The target was an EVE domain-containing protein from unclassified Candidatus Bathyarchaeota.

Target sequence: MFPAGYILRIKHREWVQQVFDSMSYYTSIYRKWATGQIIIFAHKTDKGDSFIGFGIIGTTREFADLSEEEKRLCEQHGWKTAIDLTFMKKFSKPLPVKETFLAETLRRGKFLHGLALDDSQIRELLSQAGE

Starting minibinder: MSELEEDARQLSLLAFIFRILLKSDAPFLFRVPSSDGGDGRSYSRYSSSDGKEYLYEFMRAQLEGIAERNPALRPEVDEALRRFRERIQ

In silico complex, binder last:
């Protein structure tokens, strides 16, 4: 059974701009990415780790299929895969992780990056963020 | 989970997502298919108020694929699209 989606962290502020400008997310983590899966993006703000938007996976590309510019970028950062989003939306306000059902996971020090989410978890996060 | 059950779950999730997208004025982005099979990475930026027809067409493209794979889901796909069209008018 495939998860409904994943949380993916964006470490640096300038990469947030890059992801939403290019609609491509580069990663070294290995998952069975599938078209239609939901990505919930997390980024640290002045209110702590926060969900800042979401996307829908369109396709993925492995290193060999990347452009020359993308290959150089991925070599610089150790990335291996491009996830190309077919749709993205920023939330009107970042949603602090501590205000969601994931607050206890965060408090216990569990790693959110790459965390698989089921259908109900995606719905809950998107509902909360869209208010 | 059967292929039909998985497609029904995805249909339900997509319909939910598109319904909540109309509640926000924050911009959304989606890829516009390149003519002649280009790189496929072109995209457009819209607010919900400016791009609702483009959002409808994107939703339709996603849901038509489901209905083609599983004709039993055609009535649900058509109803979801009808409700969305109604909400953007």
């Amino acid at each position: 059974m495939f998860p409904a989606g994943y949380i993916l962290r964006i470490k640096h502020r300038e990469w947030v701009q890059q992801v939403f400008d290019s609609m491509s997310y580069y990663t070294s983590i290995y998952r069975k990415w599938a078209t239609g899966q939901i990505i919930i993006f997390a980024h640290k703000t002045d209110k702590g780790d926060s969900f800042i938007g979401f996307g829908i996976i369109g396709t993925t590309r492995e290193f060999a299929d990347l452009s020359e510019e993308e290959k150089r970028l991925c070599e610089q950062h150790g990335w291996k895969t491009a996830i190309d989003l077919t749709f993205m939306k920023k939330f009107s306000k970042p949603l602090p992780v501590k205000e969601t059902f994931l607050a206890e996971t965060l408090r216990r020090g569990k790693f959110l990056h790459g965390l698989a989410l089921d259908d109900s978890q995606i719905r809950e996060l998107l509902s909360q963020a869209g208010e | 989970m059967s292929e039909l059950e998985e497609d029904a779950r995805q249909l339900s999730l997509l319909a939910f997502i598109f319904r909540i997208l109309l509640k926000s004025d924050a911009p959304f982005l989606f890829r516009v298919p390149s003519s002649d099979g280009g790189d496929g990475r072109s995209y457009s930026r819209y607010s919900s108020s400016d791009g609702k027809e483009y959002l409808y067409e994107f939703m339709r493209a996603q849901l038509e694929g489901i209905a083609e794979r599983n004709p039993a889901l055609r009535p649900e796909v058509d109803e979801a699209l009808r409700r969305f069209r109604e909400r953007i008018q």

All structures and outcomes here are predictions that await testing in the laboratory.

The first round changed Leu29 to Phe in the binder's strand, where leucine packed against target Phe20, Met23 and Met88 and formed a backbone hydrogen bond with Met88. The mutant ranked about level with the starting design, which remained the template, the best design so far. Phenylalanine kept those contacts and reached target Lys90, suggesting room for a larger hydrophobic group but little benefit from one.

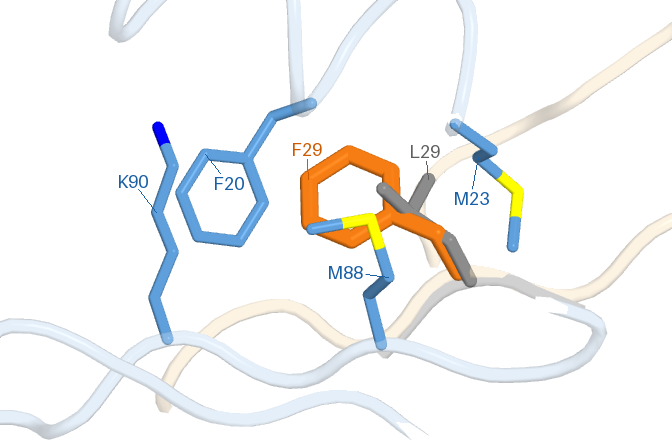
Leu29 to Phe near target Phe20, Met23, Met88 and Lys90, with the old side chain gray, the new one orange and target residues blue. Here and below, any dashes link polar atoms that lie close in one sampled model; some don't hold up in repeat predictions, and the text doesn't count them.

Round two combined Leu29 to Trp with Arg31 to Lys. Arg31, in the loop after the strand, formed a salt bridge with target Asp84 and hydrogen bonds with Ser22, Met23, Ser24, Leu85 and Thr86. The rank was essentially unchanged, and neither mutation was kept. Tryptophan extended leucine's contacts to target Lys89 and Lys90, while lysine retained only Met23 packing and the backbone bond to Thr86. A gain may have offset a loss.

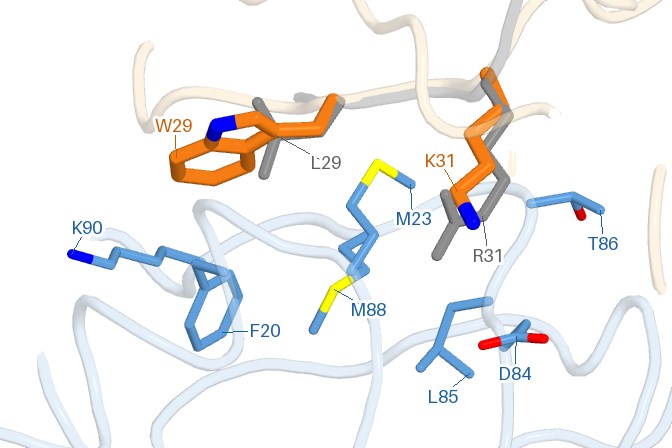
Leu29 to Trp and Arg31 to Lys, with target Phe20, Met23, Asp84, Thr86 and Met88.

Next came Phe16 to Glu in the binder's first helix, where the ring lay against target Arg123. This design ranked far lower. Glutamate still touched Arg123 but formed no salt bridge, so the position probably needed nonpolar surface more than a complementary charge.

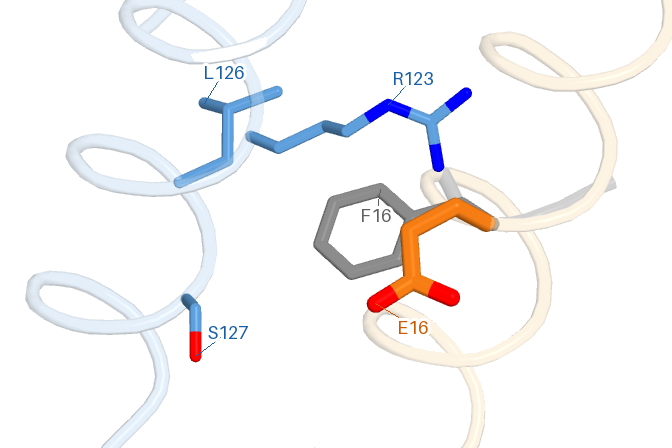
Phe16 to Glu beside target Arg123, Leu126 and Ser127.

In round four, Phe28 to Leu replaced a strand residue that packed on target Phe87 and Lys89. The mutant ranked higher and became the template. Leucine kept only the Phe87 contact, while the first helix adjusted, bringing binder Leu13, Phe16 and Ile20 against target Asp119, Leu126 and Phe54, respectively. The smaller side chain may have let the helix settle more favorably.

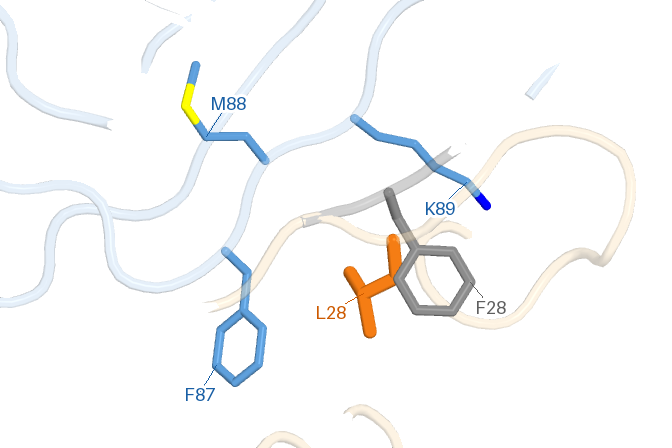
Phe28 to Leu with target Phe87, Met88 and Lys89.

Leu29 to Val then shortened the side chain resting on target Phe20, Met23 and Met88. It ranked far below the template. Valine preserved the backbone bond but packed only on Met23, apparently too short to cover this hydrophobic patch.

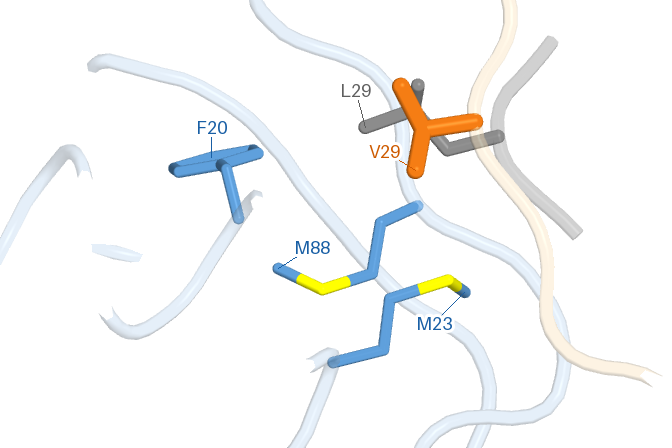
Leu29 to Val with target Phe20, Met23 and Met88.

Round six tested Val32 to Leu at a binder loop position with no consistent target contact. The rank held steady, and valine was retained. Leucine did not engage the target either, which probably explains the indifference.

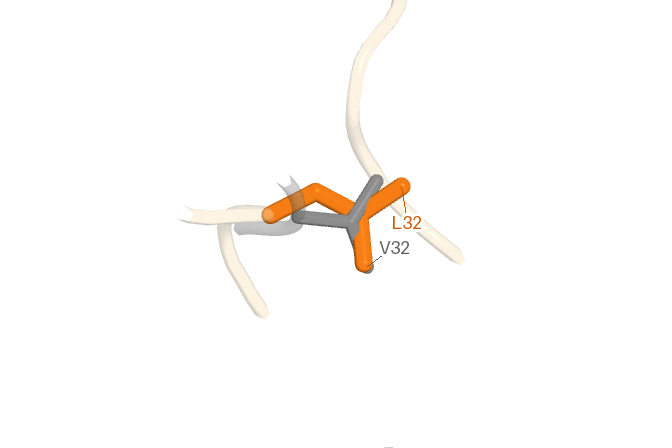
Val32 to Leu, with no target residue near enough to be drawn.

Glu6 to Gln removed a charge from the first helix, where glutamate touched target Met1. The result ranked lower. Glutamine contacted target Phe2 instead, and binder Phe16 and Ile20 lost their packing on target Leu126 and Phe54. The contacts did not reveal why so mild a change mattered.

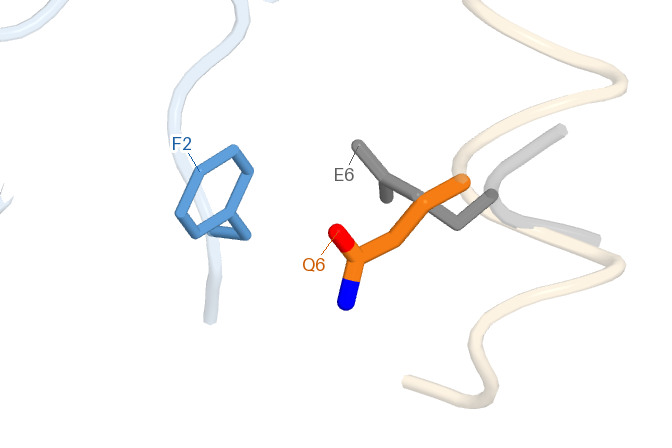
Glu6 to Gln near target Phe2, with the old binder superimposed on the new pose.

Round eight paired Leu29 to Ala, at the target's Phe20 patch, with Phe58 to Lys in the second helix, where the ring packed on target Thr35, Ile56, Thr86 and Phe87. The pair ranked below the template. Alanine packed only on Met23 and lysine only on Phe87, so lost nonpolar contact at either site could have been responsible.

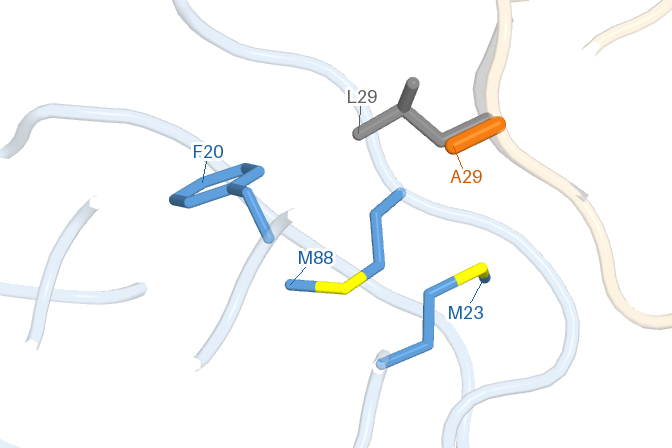
Leu29 to Ala with target Phe20, Met23 and Met88.

Arg9 to Trp and Arg31 to Phe followed, replacing a first-helix salt bridge partner of target Asp119 and the loop residue bonded around target Asp84. This combination ranked lower. Tryptophan lay against target Asp119 and Ser120, while phenylalanine only grazed Leu85 and Thr86. The aromatic groups were probably poor substitutes near these acidic residues, although their effects were not separated.

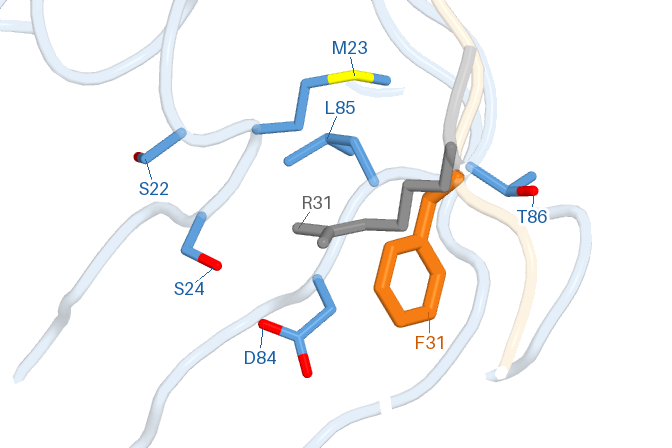
Arg31 to Phe among target Ser22, Met23, Ser24, Asp84, Leu85 and Thr86.

Round ten introduced Leu13 to Tyr and Leu55 to Arg. These leucines, in the first and second helices, touched target Asp119 and Phe87, respectively. The template again ranked higher than the mutant. Tyrosine added contacts with target Ala4 and Ile122, but arginine had no stable partner. Either crowding at position 13 or lost packing on Phe87 may have contributed.

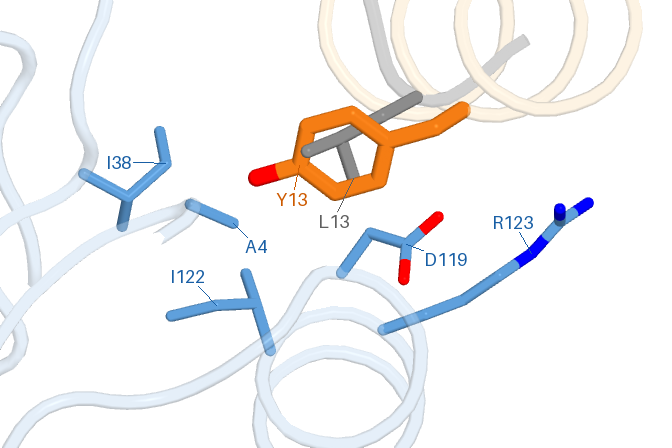
Leu13 to Tyr with target Ala4, Ile38, Asp119, Ile122 and Arg123.

Arg31 to Thr was then tested alone, at the residue linking target Asp84 with Ser22, Met23 and Ser24. The design fell in rank. Threonine kept Met23 packing and bonds to the Leu85 and Thr86 backbone, but lost the salt bridge and the other hydrogen bonds. Since the Lys31 design had lost these too without ranking lower, positive charge itself may have mattered, unless Trp29 had compensated there.

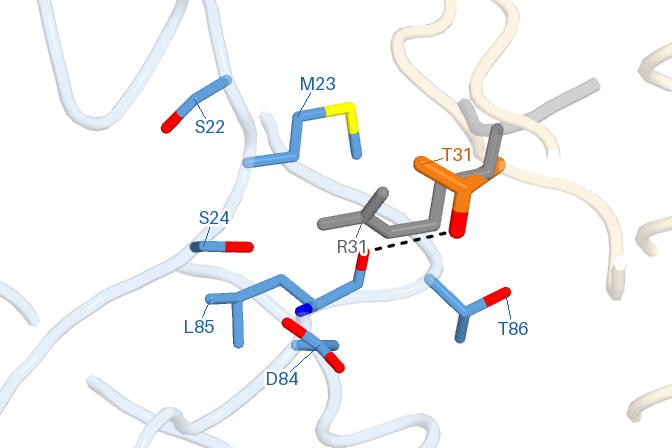
Arg31 to Thr with target Ser22, Met23, Ser24, Asp84, Leu85 and Thr86.

In round twelve, Leu13 to Ile changed the branching of the helix residue touching target Asp119. A large drop in rank followed. Isoleucine kept that contact and added target Ile122, but binder Phe16 and Ile20 lost their packing on target Leu126 and Phe54. Its beta-branched shape, less suited to a helix, may have disturbed the fit.

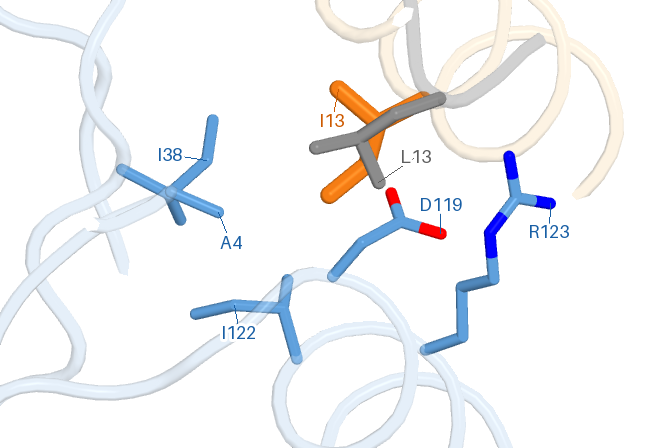
Leu13 to Ile with target Ala4, Ile38, Asp119, Ile122 and Arg123.

Leu29 to Ala returned as a single mutation against target Phe20, Met23 and Met88, and ranked far lower. Like valine, alanine packed only on Met23, supporting a need for at least leucine's reach. The contacts did not explain why its pairing with Lys58 had cost less.

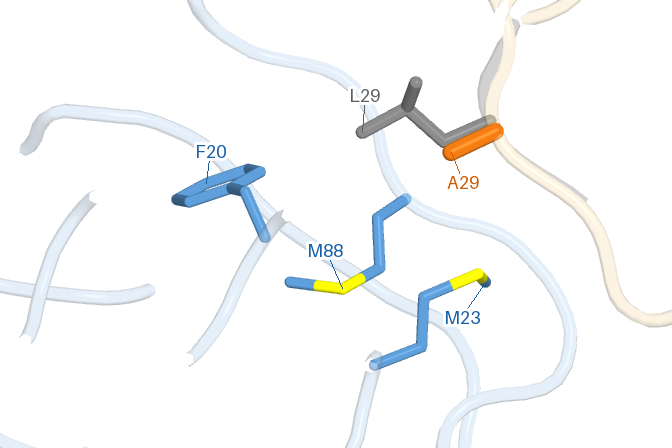
Leu29 to Ala alone, beside target Phe20, Met23 and Met88.

Round fourteen changed Phe58 to Ile, replacing the ring that spanned target Thr35, Ile56, Thr86 and Phe87. The mutant also ranked far below the template. Isoleucine held Thr86 and Phe87 but missed Thr35 and Ile56, suggesting that hydrophobicity was insufficient without the ring's breadth.

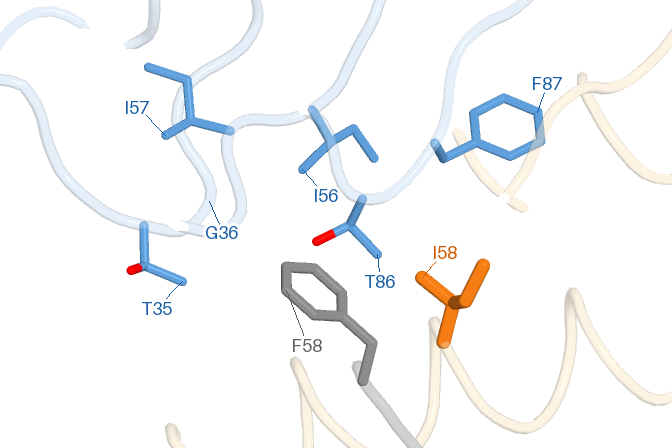
Phe58 to Ile with target Thr35, Ile56, Thr86 and Phe87.

Pro27 to Val and Phe30 to Lys were introduced together. Pro27, just before the strand, brushed target Met88 and Lys89, while Phe30 packed on Phe87. This design ranked higher and became the template. The strand appeared to slide by one residue: Leu28 took over the target's Phe20 patch and the Met88 backbone bond, and Val27 and Leu29 met Phe87. Lys30 assumed Arg31's former role, forming a salt bridge with target Asp84 and hydrogen bonds with Ser22, Met23, Ser24 and Thr86. The new register probably fitted better, but neither mutation could be credited alone.

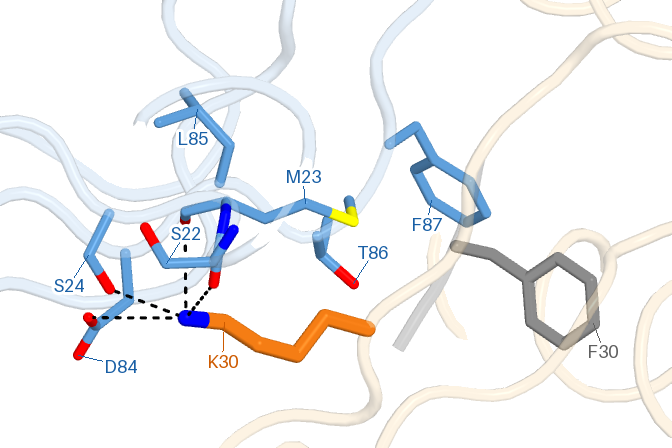
Phe30 to Lys with target Ser22, Met23, Ser24, Asp84, Thr86 and Phe87.

Ala26 to Asp added a charge to a binder loop residue lightly touching target Met88 and Lys89. The design ranked about the same and was not adopted. Aspartate formed a salt bridge with Lys89, perhaps too exposed to water to offer a net gain.

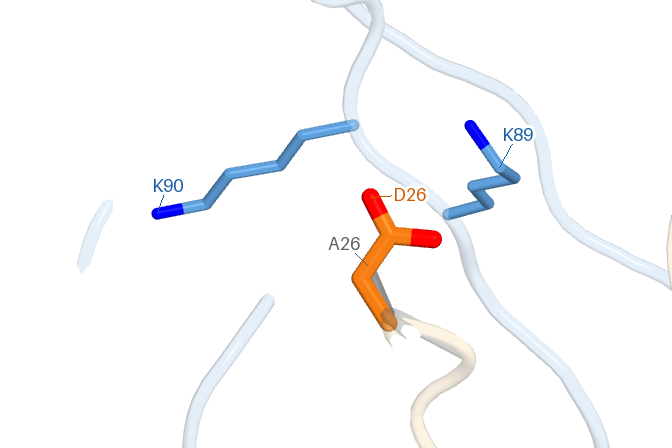
Ala26 to Asp near target Lys89 and Lys90.

Ser12 to Gly removed a first-helix side chain that, along with its backbone, hydrogen-bonded to target Arg123. The rank was similar, and the template stayed. Glycine preserved the backbone bond, suggesting that the hydroxyl was dispensable.

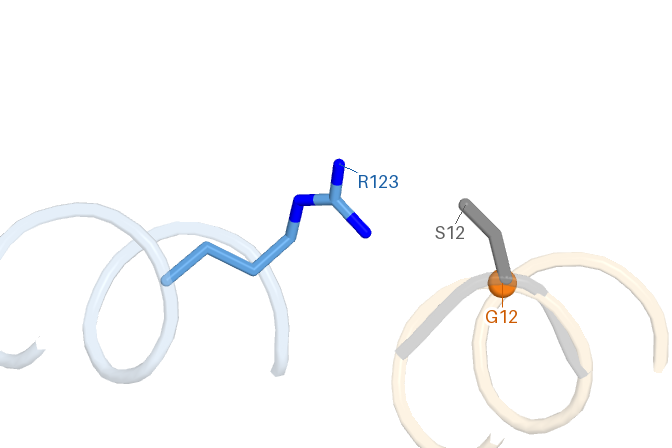
Ser12 to Gly beside target Arg123.

The best design carried Pro27 to Val, Phe28 to Leu and Phe30 to Lys. It ranked far higher than the start, with a confidently predicted interface.

Final minibinder: MSELEEDARQLSLLAFIFRILLKSDAVLLKRVPSSDGGDGRSYSRYSSSDGKEYLYEFMRAQLEGIAERNPALRPEVDEALRRFRERIQ

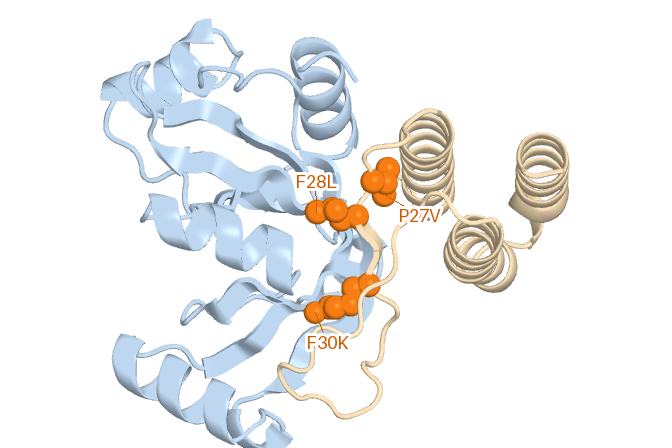
The final complex, with the target pale blue, the binder pale orange and side chains differing from the start as orange spheres.

Overall, the predictions favored a binder strand paired with the target backbone at Thr86 and Met88. It needed a hydrophobic side chain at least as large as leucine over target Phe20, Met23 and Met88, and apparently a positive one near Asp84; binder Leu28 and Lys30 finally filled these roles. Nonpolar binder residues 21, 27, 29 and 55 surrounded target Phe87, and the broad ring of Phe58 reached on to Thr35 and Ile56. The first helix favored leucine at position 13 and phenylalanine at 16, facing target Ile122, Arg123 and Leu126, with Ile17 and Ile20 extending the hydrophobic face. The predictions argued against small residues on the Phe20 patch, isoleucine at binder positions 13 or 58, glutamate at 16 and glutamine at 6, while an added salt bridge to target Lys89 brought no evident benefit.